Mutations in a minibinder against UPF0102 protein ET996_03845

The target is UPF0102 protein ET996_03845 from Actinomycetes.

Target sequence: MCARRWQMTHGVSDRRETGVSGEDIAAVHLARRGWLIVARNWRCRSGEIDIIARDPDGVLVVVEVKTRRGLGFGDPLESLTYAKVRRLKGLAMEWVRSQEDAVGPVRLDAIGVLLDADAAPRLRHVRNLEQP

Starting binder sequence: MSEIEEYVELMSLPPEEFFEKAKEKLPSELAEELVKAYEEAKKNPNDEESALELAAAYFKNFPKLAEASKLDPDIMRHLFLYVLHLAFKEEEKQ

Predicted complex (target, then binder):
């Protein structure tokens, strides 16, 4: 079902010819801040989790990444609705159930990434989607 | 053992052991790139925009290096992320 220490899926490798993904940028942002990336693109029958990581305090966090390319004014996280947060919670619980050892509580975060060919990527990290 | 399992064990090692094992398991060019990423990450801890630009360059470059060495590019991406994690932890101790 899934690996014990860290997990890999097809998502990132399917996109490597098209350049660096917003998920890559988000993962780097987290790692440079001391987060340990546990898994990327974890899949189950219900869907996919973009990033699972431990924050610097050791808390397990499921991170949804939304990417937008180009000069649009829209916030990538505008597409993140209550229904989608509930779905992400369900996926997080699926992952928790798949772990052989008991894991602590899981927090839900989102990262919006703006990719522009002419500028550095811009990133916004929203913590704890269930309790703003 | 599988290629993935071989590298999973590296991603729990402290820095000294990690780089020693990486030099044993990886082509020297790839191991050198991980060392360079580690040293660069330690130099620029507070400039988020520059750090993201550097990371983008590394992720563009690593698949090409891995492909030339017949290594799964996703493994190199995870090793790079672990190196960034290690660089942060080392800086925090100081």
């Amino acid at each position: 079902m899934c690996a014990r220490r860290w997990q890999m899926t097809h998502g990132v490798s399917d996109r490597r010819e098209t350049g660096v993904s917003g998920e890559d940028i988000a993962a780097v942002h987290l790692a440079r801040r001391g987060w340990l990336i546990v898994a990327r693109n974890w899949r189950c029958r219900s869907g996919e989790i973009d990033i699972i990581a431990r924050d610097p305090d050791g808390v397990l966090v499921v991170v949804e990444v939304k990417t937008r390319r180009g000069l649009g004014f829209g916030d990538p996280l505008e597409s993140l609705t209550y229904a989608k947060v509930r779905r992400l919670k369900g996926l997080a619980m699926e992952w928790v159930r798949s772990q052989e050892d008991a894991v602590g509580p899981v927090r839900l975060d989102a990262i919006g990434v703006l990719l522009d060919a002419d500028a550095a990527p811009r990133l916004r990290h929203v913590r704890n989607l269930e309790q703003p | 053992m599988s290629e993935i399992e071989e590298y999973v064990e590296l991603m729990s090692l402290p820095p000294e052991e990690f780089f020693e094992k990486a030099k044993e398991k990886l082509p020297s060019e790839l191991a050198e790139e991980l060392v360079k990423a580690y040293e660069e990450a330690k130099k620029n801890p507070n400039d988020e925009e520059s750090a993201l630009e550097l990371a983008a360059a590394y992720f563009k470059n690593f698949p090409k290096l891995a492909e030339a060495s017949k290594l799964d590019p996703d493994i190199m991406r995870h090793l790079f992320l672990y190196v960034l994690h290690l660089a942060f932890k080392e800086e925090e101790k100081q």

All structures and binding outcomes here are model predictions, so experiments might show something different.

1. The first step, p.Glu67Lys in helix 4 of the binder, gives a far poorer predicted binder than the starting design. Glu67 has no lasting contact with the target, yet with lysine there the binder cannot be placed reliably. Reversing the charge may disturb the binder itself, but the contacts offer no explanation. The starting design remains the incumbent.

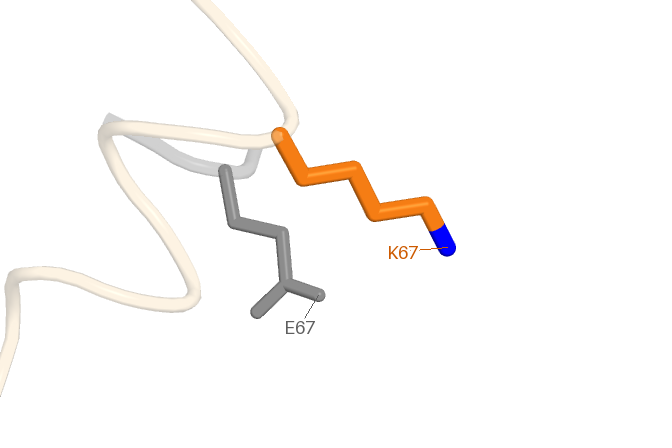
Binder mutation p.Glu67Lys, with the old side chain gray and the new one orange; target residues, blue in close-ups, are too distant to appear. The close-ups each come from a single predicted structure, whose polar contacts are dashed; only those that persist from model to model count as bonds in the text.

2. With p.Phe59Trp in helix 4, the design is a far poorer predicted binder, and the incumbent stays. Phe59 rests against target Val20, Asp24 and Val28, whereas the tryptophan variant has no dependable binding arrangement. Both side chains are aromatic, so the larger indole ring may simply fit this surface badly.

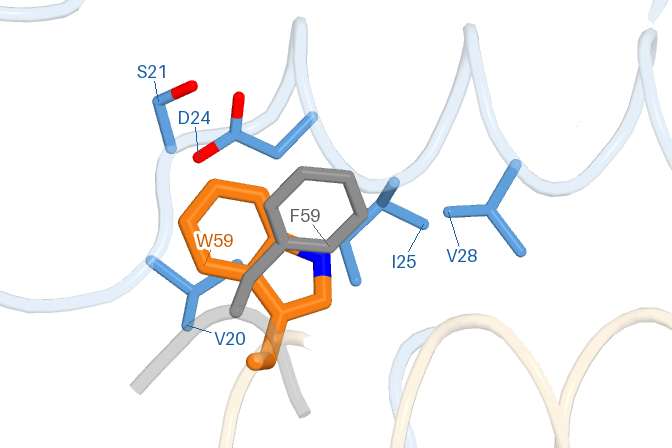
Mutation p.Phe59Trp laid onto the earlier pose, beside target Val20, Ser21, Asp24, Ile25 and Val28.

3. The mutation p.Tyr82Lys in helix 5 makes a far poorer predicted binder and is dropped. Tyr82 lies against Leu36 on a target strand, and after the change the position of the binder is uncertain. A flexible, charged side chain is probably a weak substitute for a broad ring over this hydrophobic residue.

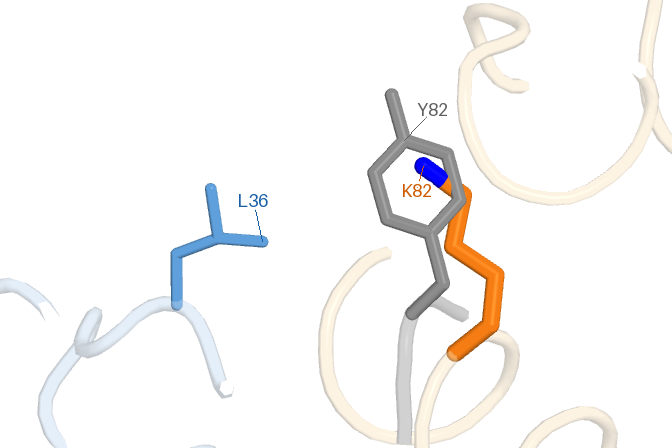
Mutation p.Tyr82Lys beside target Leu36.

4. Also in helix 5, p.Arg77Met yields a far poorer predicted binder, leaving the incumbent in place. Arg77 only grazes target Asp24, and the methionine variant settles into no trustworthy complex. A positive charge near that aspartate may matter even without a firm contact.

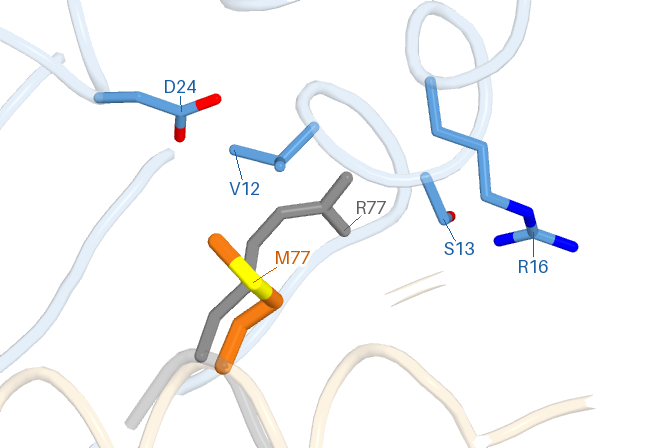
Mutation p.Arg77Met laid onto the earlier pose, with target Val12, Ser13, Arg16 and Asp24.

5. The combination p.Asp47Thr + p.Lys60Glu + p.Lys93Ala is a better predicted binder and becomes the incumbent. None of the replaced residues engages the target steadily. Now Glu60 in helix 4 forms a salt bridge with target Arg5, while in the loops Thr47 brushes target Arg32 and Ala93 stays free. The binder shifts, and its Asn46 gains hydrogen bonds to the backbone and side chain of target Arg32. Binder Glu49 and Ala55 leave target Ala120 and Val28, respectively. The new polar contacts plausibly outweigh the lost packing, but no single mutation can take the credit.

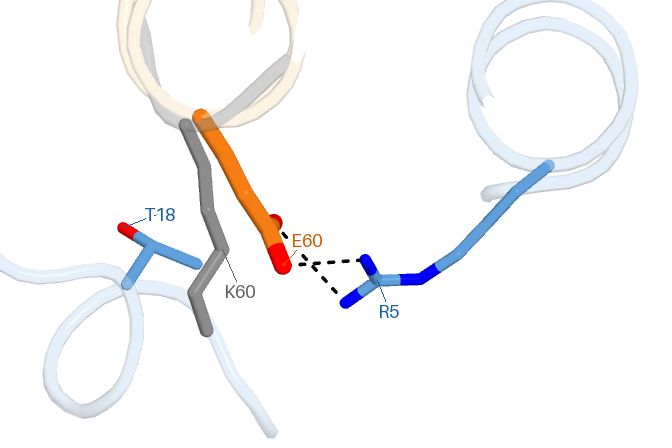
Mutation p.Lys60Glu with target Arg5 and Thr18, the old binder laid onto the new pose.

6. A better predicted binder results from p.Arg77Lys, which is carried forward. In the incumbent, Arg77 holds no steady contact, but Lys77 makes a salt bridge with target Asp24 as the binder repositions. Since both residues are positive, the gain probably comes from geometry, with the shorter lysine presenting its charge more suitably to the carboxylate.

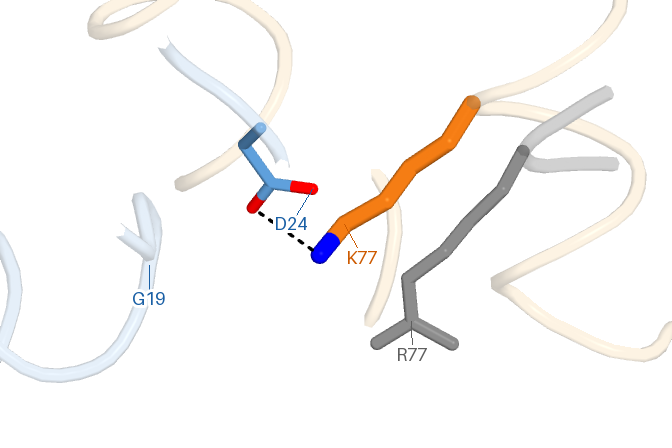
Mutation p.Arg77Lys with target Gly19 and Asp24.

7. Together, p.Glu48Gln + p.Leu81Tyr + p.Tyr82Trp produce a far poorer predicted binder and are set aside. Glu48 in helix 4 hydrogen-bonds to target His29 and forms a salt bridge with target Arg32, whereas neutral Gln48 only skims them. In helix 5, Tyr81 keeps the leucine's packing against target Ala27, Val28 and Ile37 and adds hydrogen bonds to target Asp24 and Arg40. Trp82 still covers target Leu36. Losing the glutamate's interactions is a plausible cause, although the bulkier rings and the altered pose may contribute.

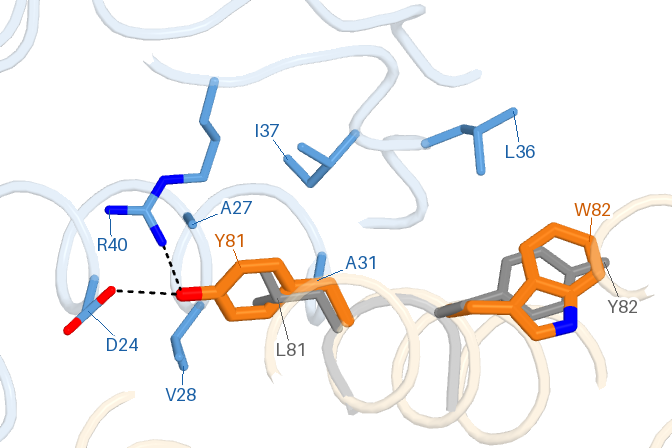
Mutations p.Leu81Tyr + p.Tyr82Trp with target Asp24, Ala27, Val28, Leu36, Ile37 and Arg40.

8. The design carrying p.Lys77Thr is a far poorer predicted binder, so lysine stays. The salt bridge with target Asp24 disappears, the binder moves, and the short, neutral threonine makes only glancing contact with target Trp6 and Arg40. As a lone mutation, this supports the inference that position 77 needs a positive charge able to reach the aspartate.

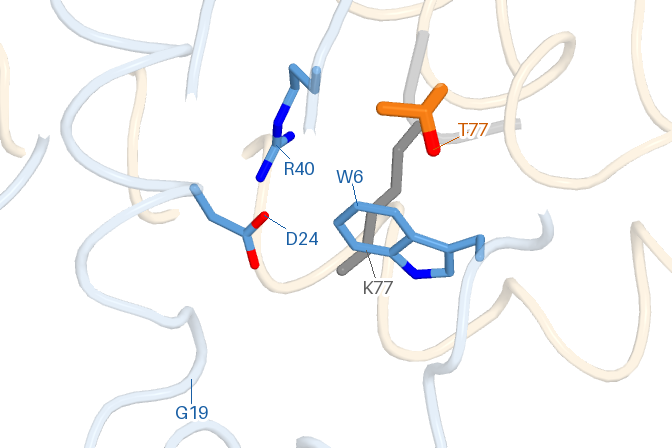
Mutation p.Lys77Thr with target Trp6, Gly19, Asp24 and Arg40.

9. Next, p.Phe59Met + p.Lys77Met + p.Leu81Ala gives a far poorer predicted binder, and the incumbent holds. Met59 preserves contact with target Val20, Asp24 and Val28, but Met77 trades the salt bridge for packing against target Ile37. Ala81 meets target Ala31 instead of the Ala27, Val28 and Ile37 patch, and binder Tyr82 slips off target Leu36. Removing both charge and hydrophobic bulk from helix 5 probably loosens its fit.

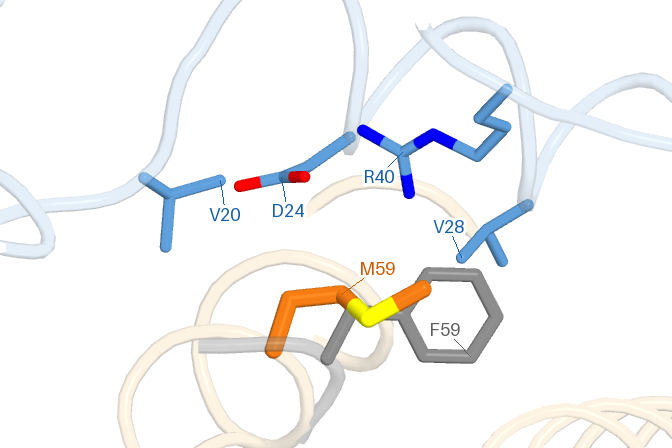
Mutation p.Phe59Met with target Val20, Asp24, Val28 and Arg40, the old binder laid onto the new pose.

10. With p.Leu52Ile + p.Phe59Ile + p.His85Asn, the design is a far poorer predicted binder and is not kept. In helix 4, Ile52 retains target Ile25 but loses Val28 and Pro121, while Ile59 retains target Asp24 but loses Val20 and Val28. In helix 5, Asn85 reproduces the histidine's hydrogen bonds to the backbone of target Gly34 and Trp35, without its packing against Leu36. The shifted pose also brings binder Lys77 near target Arg40. Thinner packing and repulsion between these positive charges could both contribute.

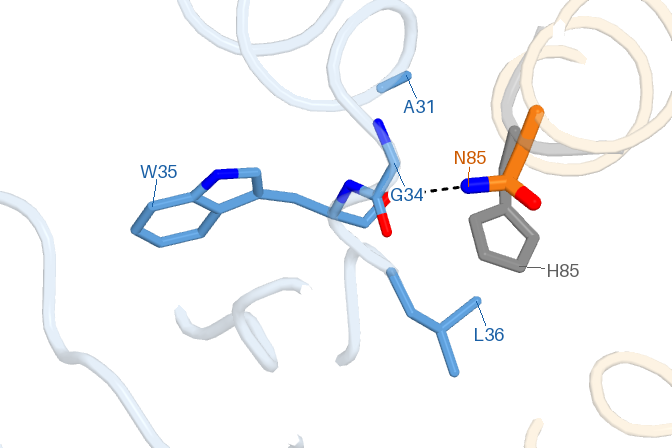
Mutation p.His85Asn with target Ala31, Gly34, Trp35 and Leu36.

11. In the binder's C-terminal loop, p.Glu92Asp makes a better predicted binder, which becomes the incumbent. Neither acidic residue contacts the target consistently. The pose changes and binder Glu90 comes to rest against target Pro56, so the shorter side chain may act indirectly. Its own contacts do not explain the gain.

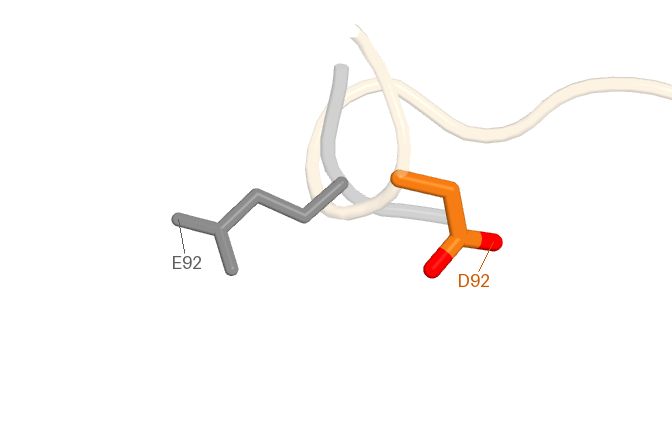
Mutation p.Glu92Asp, with no target residue near enough to draw.

12. The helix 4 combination p.Glu48Asp + p.Leu52Ile + p.Ala56Ser is a far poorer predicted binder and is discarded. In the incumbent, Glu48 engages target His29, Arg32 and Leu123, Leu52 sits against target Ile25, Val28 and Pro121, and Ala56 grazes target Val20. The variant cannot be positioned reliably, so its contacts are unknown. Aspartate keeps the charge but may lack the reach of glutamate, a possibility this step does not isolate.

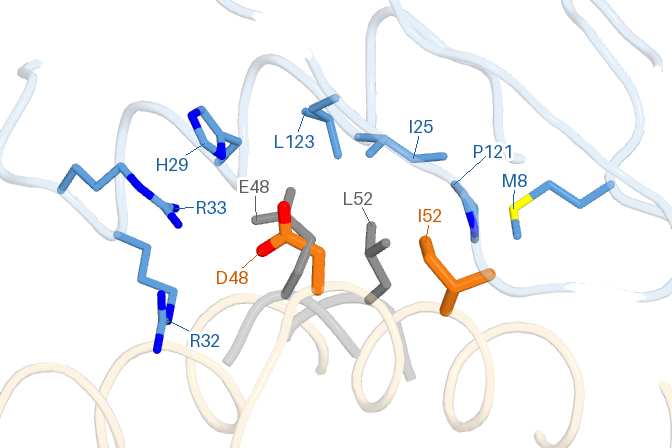
Mutations p.Glu48Asp + p.Leu52Ile with target Ile25, His29, Arg32, Arg33, Pro121 and Leu123.

13. A far poorer predicted binder comes from p.Ala51Gln + p.Leu52Phe + p.Glu60His, and the incumbent is unchanged. Beforehand, Ala51 fits against target Arg32, Leu52 covers the hydrophobic patch around target Ile25, and Glu60 by now only brushes target Thr18. Afterwards the binder is displaced, and none of the new residues holds a steady contact. Larger side chains at 51 and 52 may keep helix 4 from seating closely.

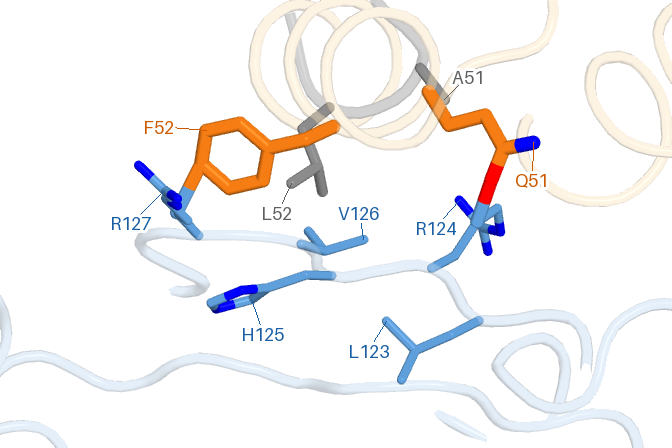
Mutations p.Ala51Gln + p.Leu52Phe with target Leu123 through Arg127, the old binder laid onto the new pose.

14. Combining p.Asn46Ala + p.Ala56Ile + p.Leu81Ile yields a far poorer predicted binder, so none is retained. Ala46 loses the asparagine's hydrogen bonds with target Arg32. Ile81 keeps target Ile37 but gives up Ala27 and Val28. Ile56 gains packing against target Val20, Ile25 and Pro121, and binder Glu48 gains a salt bridge with target Arg33 while losing packing against Arg32 and Leu123. These additions apparently fail to offset the losses in the rearranged interface.

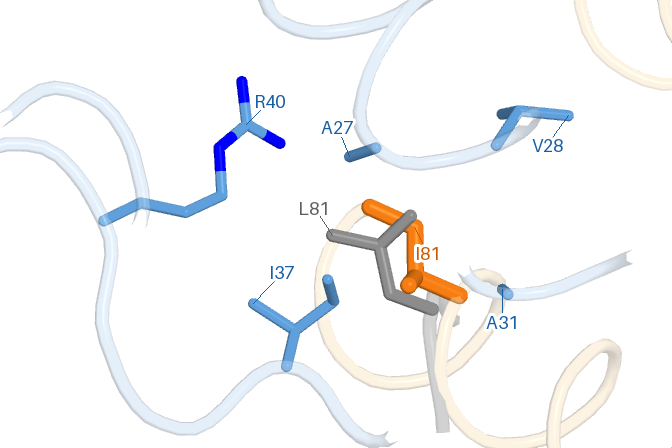
Mutation p.Leu81Ile with target Ala27, Val28, Ala31, Ile37 and Arg40.

15. The variant p.Phe59Asn + p.His78Trp + p.Leu81Glu is a poorer predicted binder and does not replace the incumbent. Asn59 still meets target Val20 and now hydrogen-bonds to Asp24. In helix 5, Trp78 keeps the histidine's bond to the backbone of target Ile37 and adds packing against target Trp6 and Met8. Glu81 forms a salt bridge with target Arg40 but leaves Ala27 and Val28. As the binder moves, its Glu48 also loses target His29. The new contacts seem not to repay what is given up.

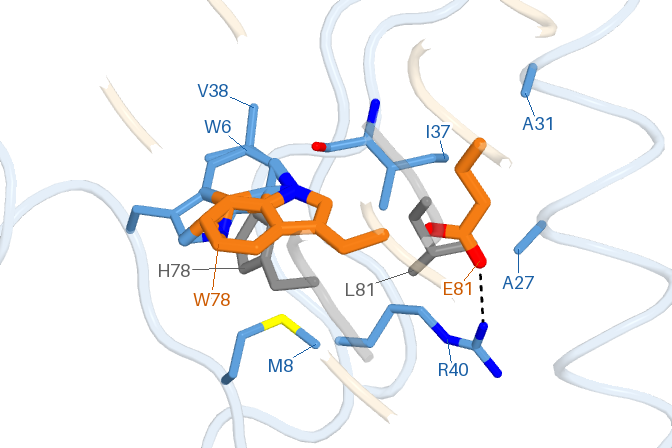
Mutations p.His78Trp + p.Leu81Glu with target Trp6, Met8, Ala27, Ile37 and Arg40.

16. With p.Leu52Ile + p.Pro63Gly + p.Pro73Ile, the design is a better predicted binder and takes over as the incumbent. Ile52 touches target Ile25 but not Val28 or Pro121, and positions 63 and 73 have no steady contact before or after. In the adjusted pose, binder His78 gains packing against target Ile37, while binder Glu48 and Glu90 leave target Leu123 and Pro56. The contacts hardly explain the gain. Replacing prolines in helices 4 and 5 may let the backbone settle differently, but the mutations are not tested separately.

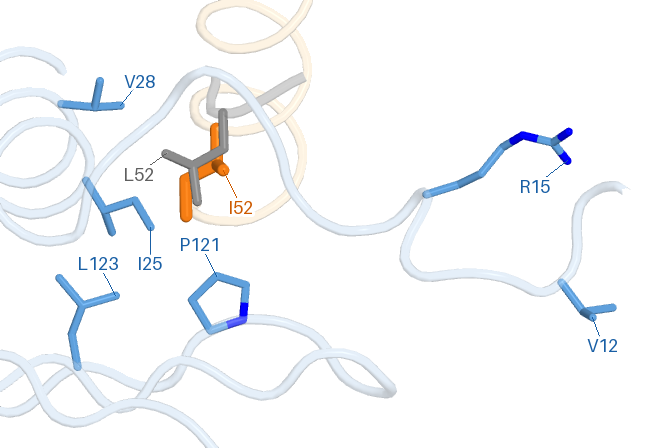
Mutation p.Leu52Ile with target Val12, Arg15, Ile25, Val28, Pro121 and Leu123.

17. The set p.Asn46Asp + p.Ala51Gln + p.Gln94Leu makes a far poorer predicted binder and is dropped. Binder Asn46 hydrogen-bonds to target Arg32 and Ala51 lies against it, while terminal Gln94 has no lasting contact. No credible complex emerges for the variant. Although aspartate could in principle pair with arginine, it lacks the asparagine's side-chain hydrogen-bond donor, and Gln51 may crowd the same site.

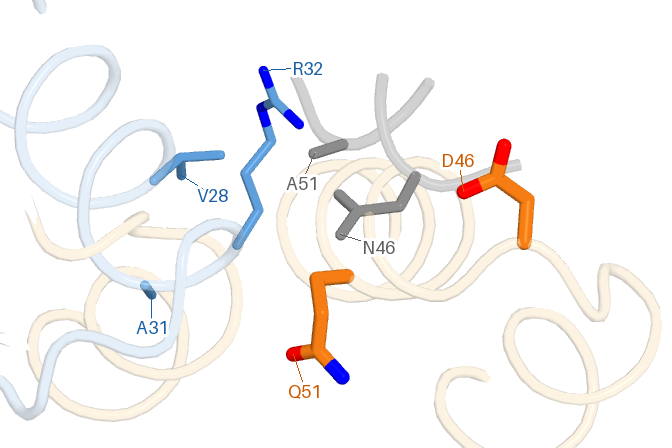
Mutations p.Asn46Asp + p.Ala51Gln laid onto the earlier pose, with target Val28, Ala31 and Arg32.

18. Introducing p.Asn46Gln + p.Thr47Lys + p.Leu81Asp gives a far poorer predicted binder, and the incumbent stands. The longer Gln46 only skims target Arg32, although the backbone of Lys47 picks up a hydrogen bond to it. Asp81 exchanges packing against target Ala27 and Val28 for a salt bridge with Arg40. With the binder shifted, its Glu48 loses the bonds to target His29 and Arg32, and its Lys77 approaches the like-charged target Arg40. Disruption around target Arg32 and reduced hydrophobic cover probably both count.

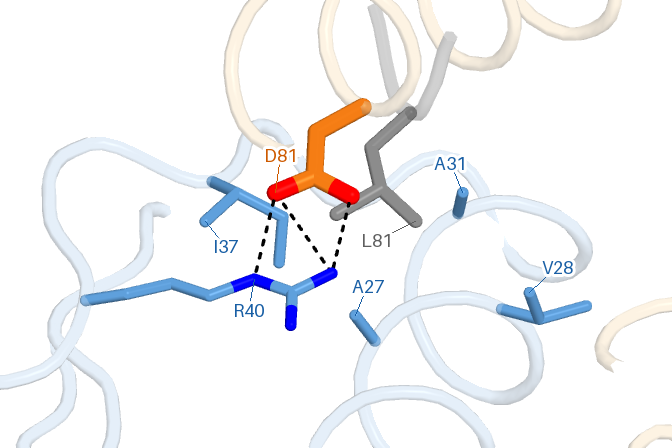
Mutation p.Leu81Asp with target Ala27, Val28, Ala31, Ile37 and Arg40.

The best design overall is the incumbent from step 16, a far better predicted binder than the start, with a confidently modelled interface. It carries p.Asp47Thr + p.Leu52Ile + p.Lys60Glu + p.Pro63Gly + p.Pro73Ile + p.Arg77Lys + p.Glu92Asp + p.Lys93Ala.

Final binder sequence: MSEIEEYVELMSLPPEEFFEKAKEKLPSELAEELVKAYEEAKKNPNTEESAIELAAAYFENFGKLAEASKLDIDIMKHLFLYVLHLAFKEEDAQ

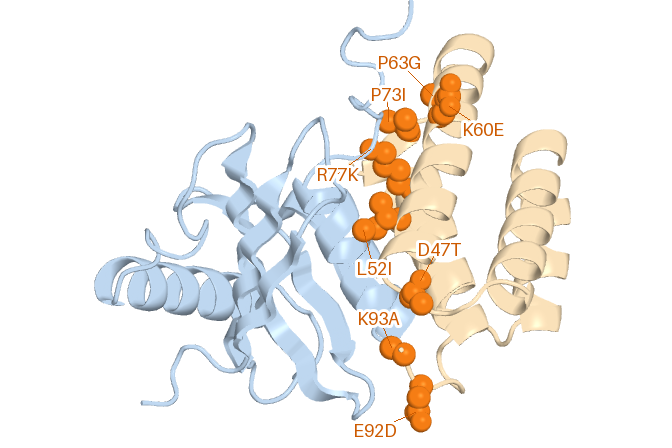
The whole final complex, with the target pale blue, the binder pale orange and side chains that differ from the start as orange spheres.

The predictions favor a binder that covers the target helix from Asp24 to Arg33 and the neighboring strand at Leu36 and Ile37, with hydrophobic packing flanked by polar anchors. Single mutations give the clearest support to Lys77 opposite target Asp24, to phenylalanine over tryptophan at 59, and to tyrosine over lysine at 82, against target Leu36.

Other preferences rest on combined mutations and modelled contacts, so they are less certain. Target Arg32 appears best served by hydrogen bonds from binder Asn46, a salt bridge from Glu48 and a small Ala51. Leucine or isoleucine at 52 covers target Ile25, and Leu81 spans target Ala27, Val28 and Ile37. Binder His78 and His85 each combine packing with hydrogen bonding to the target backbone. Binder Leu84 and Phe88 add further packing but are never varied.

The predictions argue against neutral residues at 77, extra bulk at 51 or 59, altered length or charge at 46 and 48, and trading the packing of Leu81 for a bond to target Arg40. They also favor caution outside the interface, where mutations at binder positions 67 and 92 change predicted binding in opposite directions.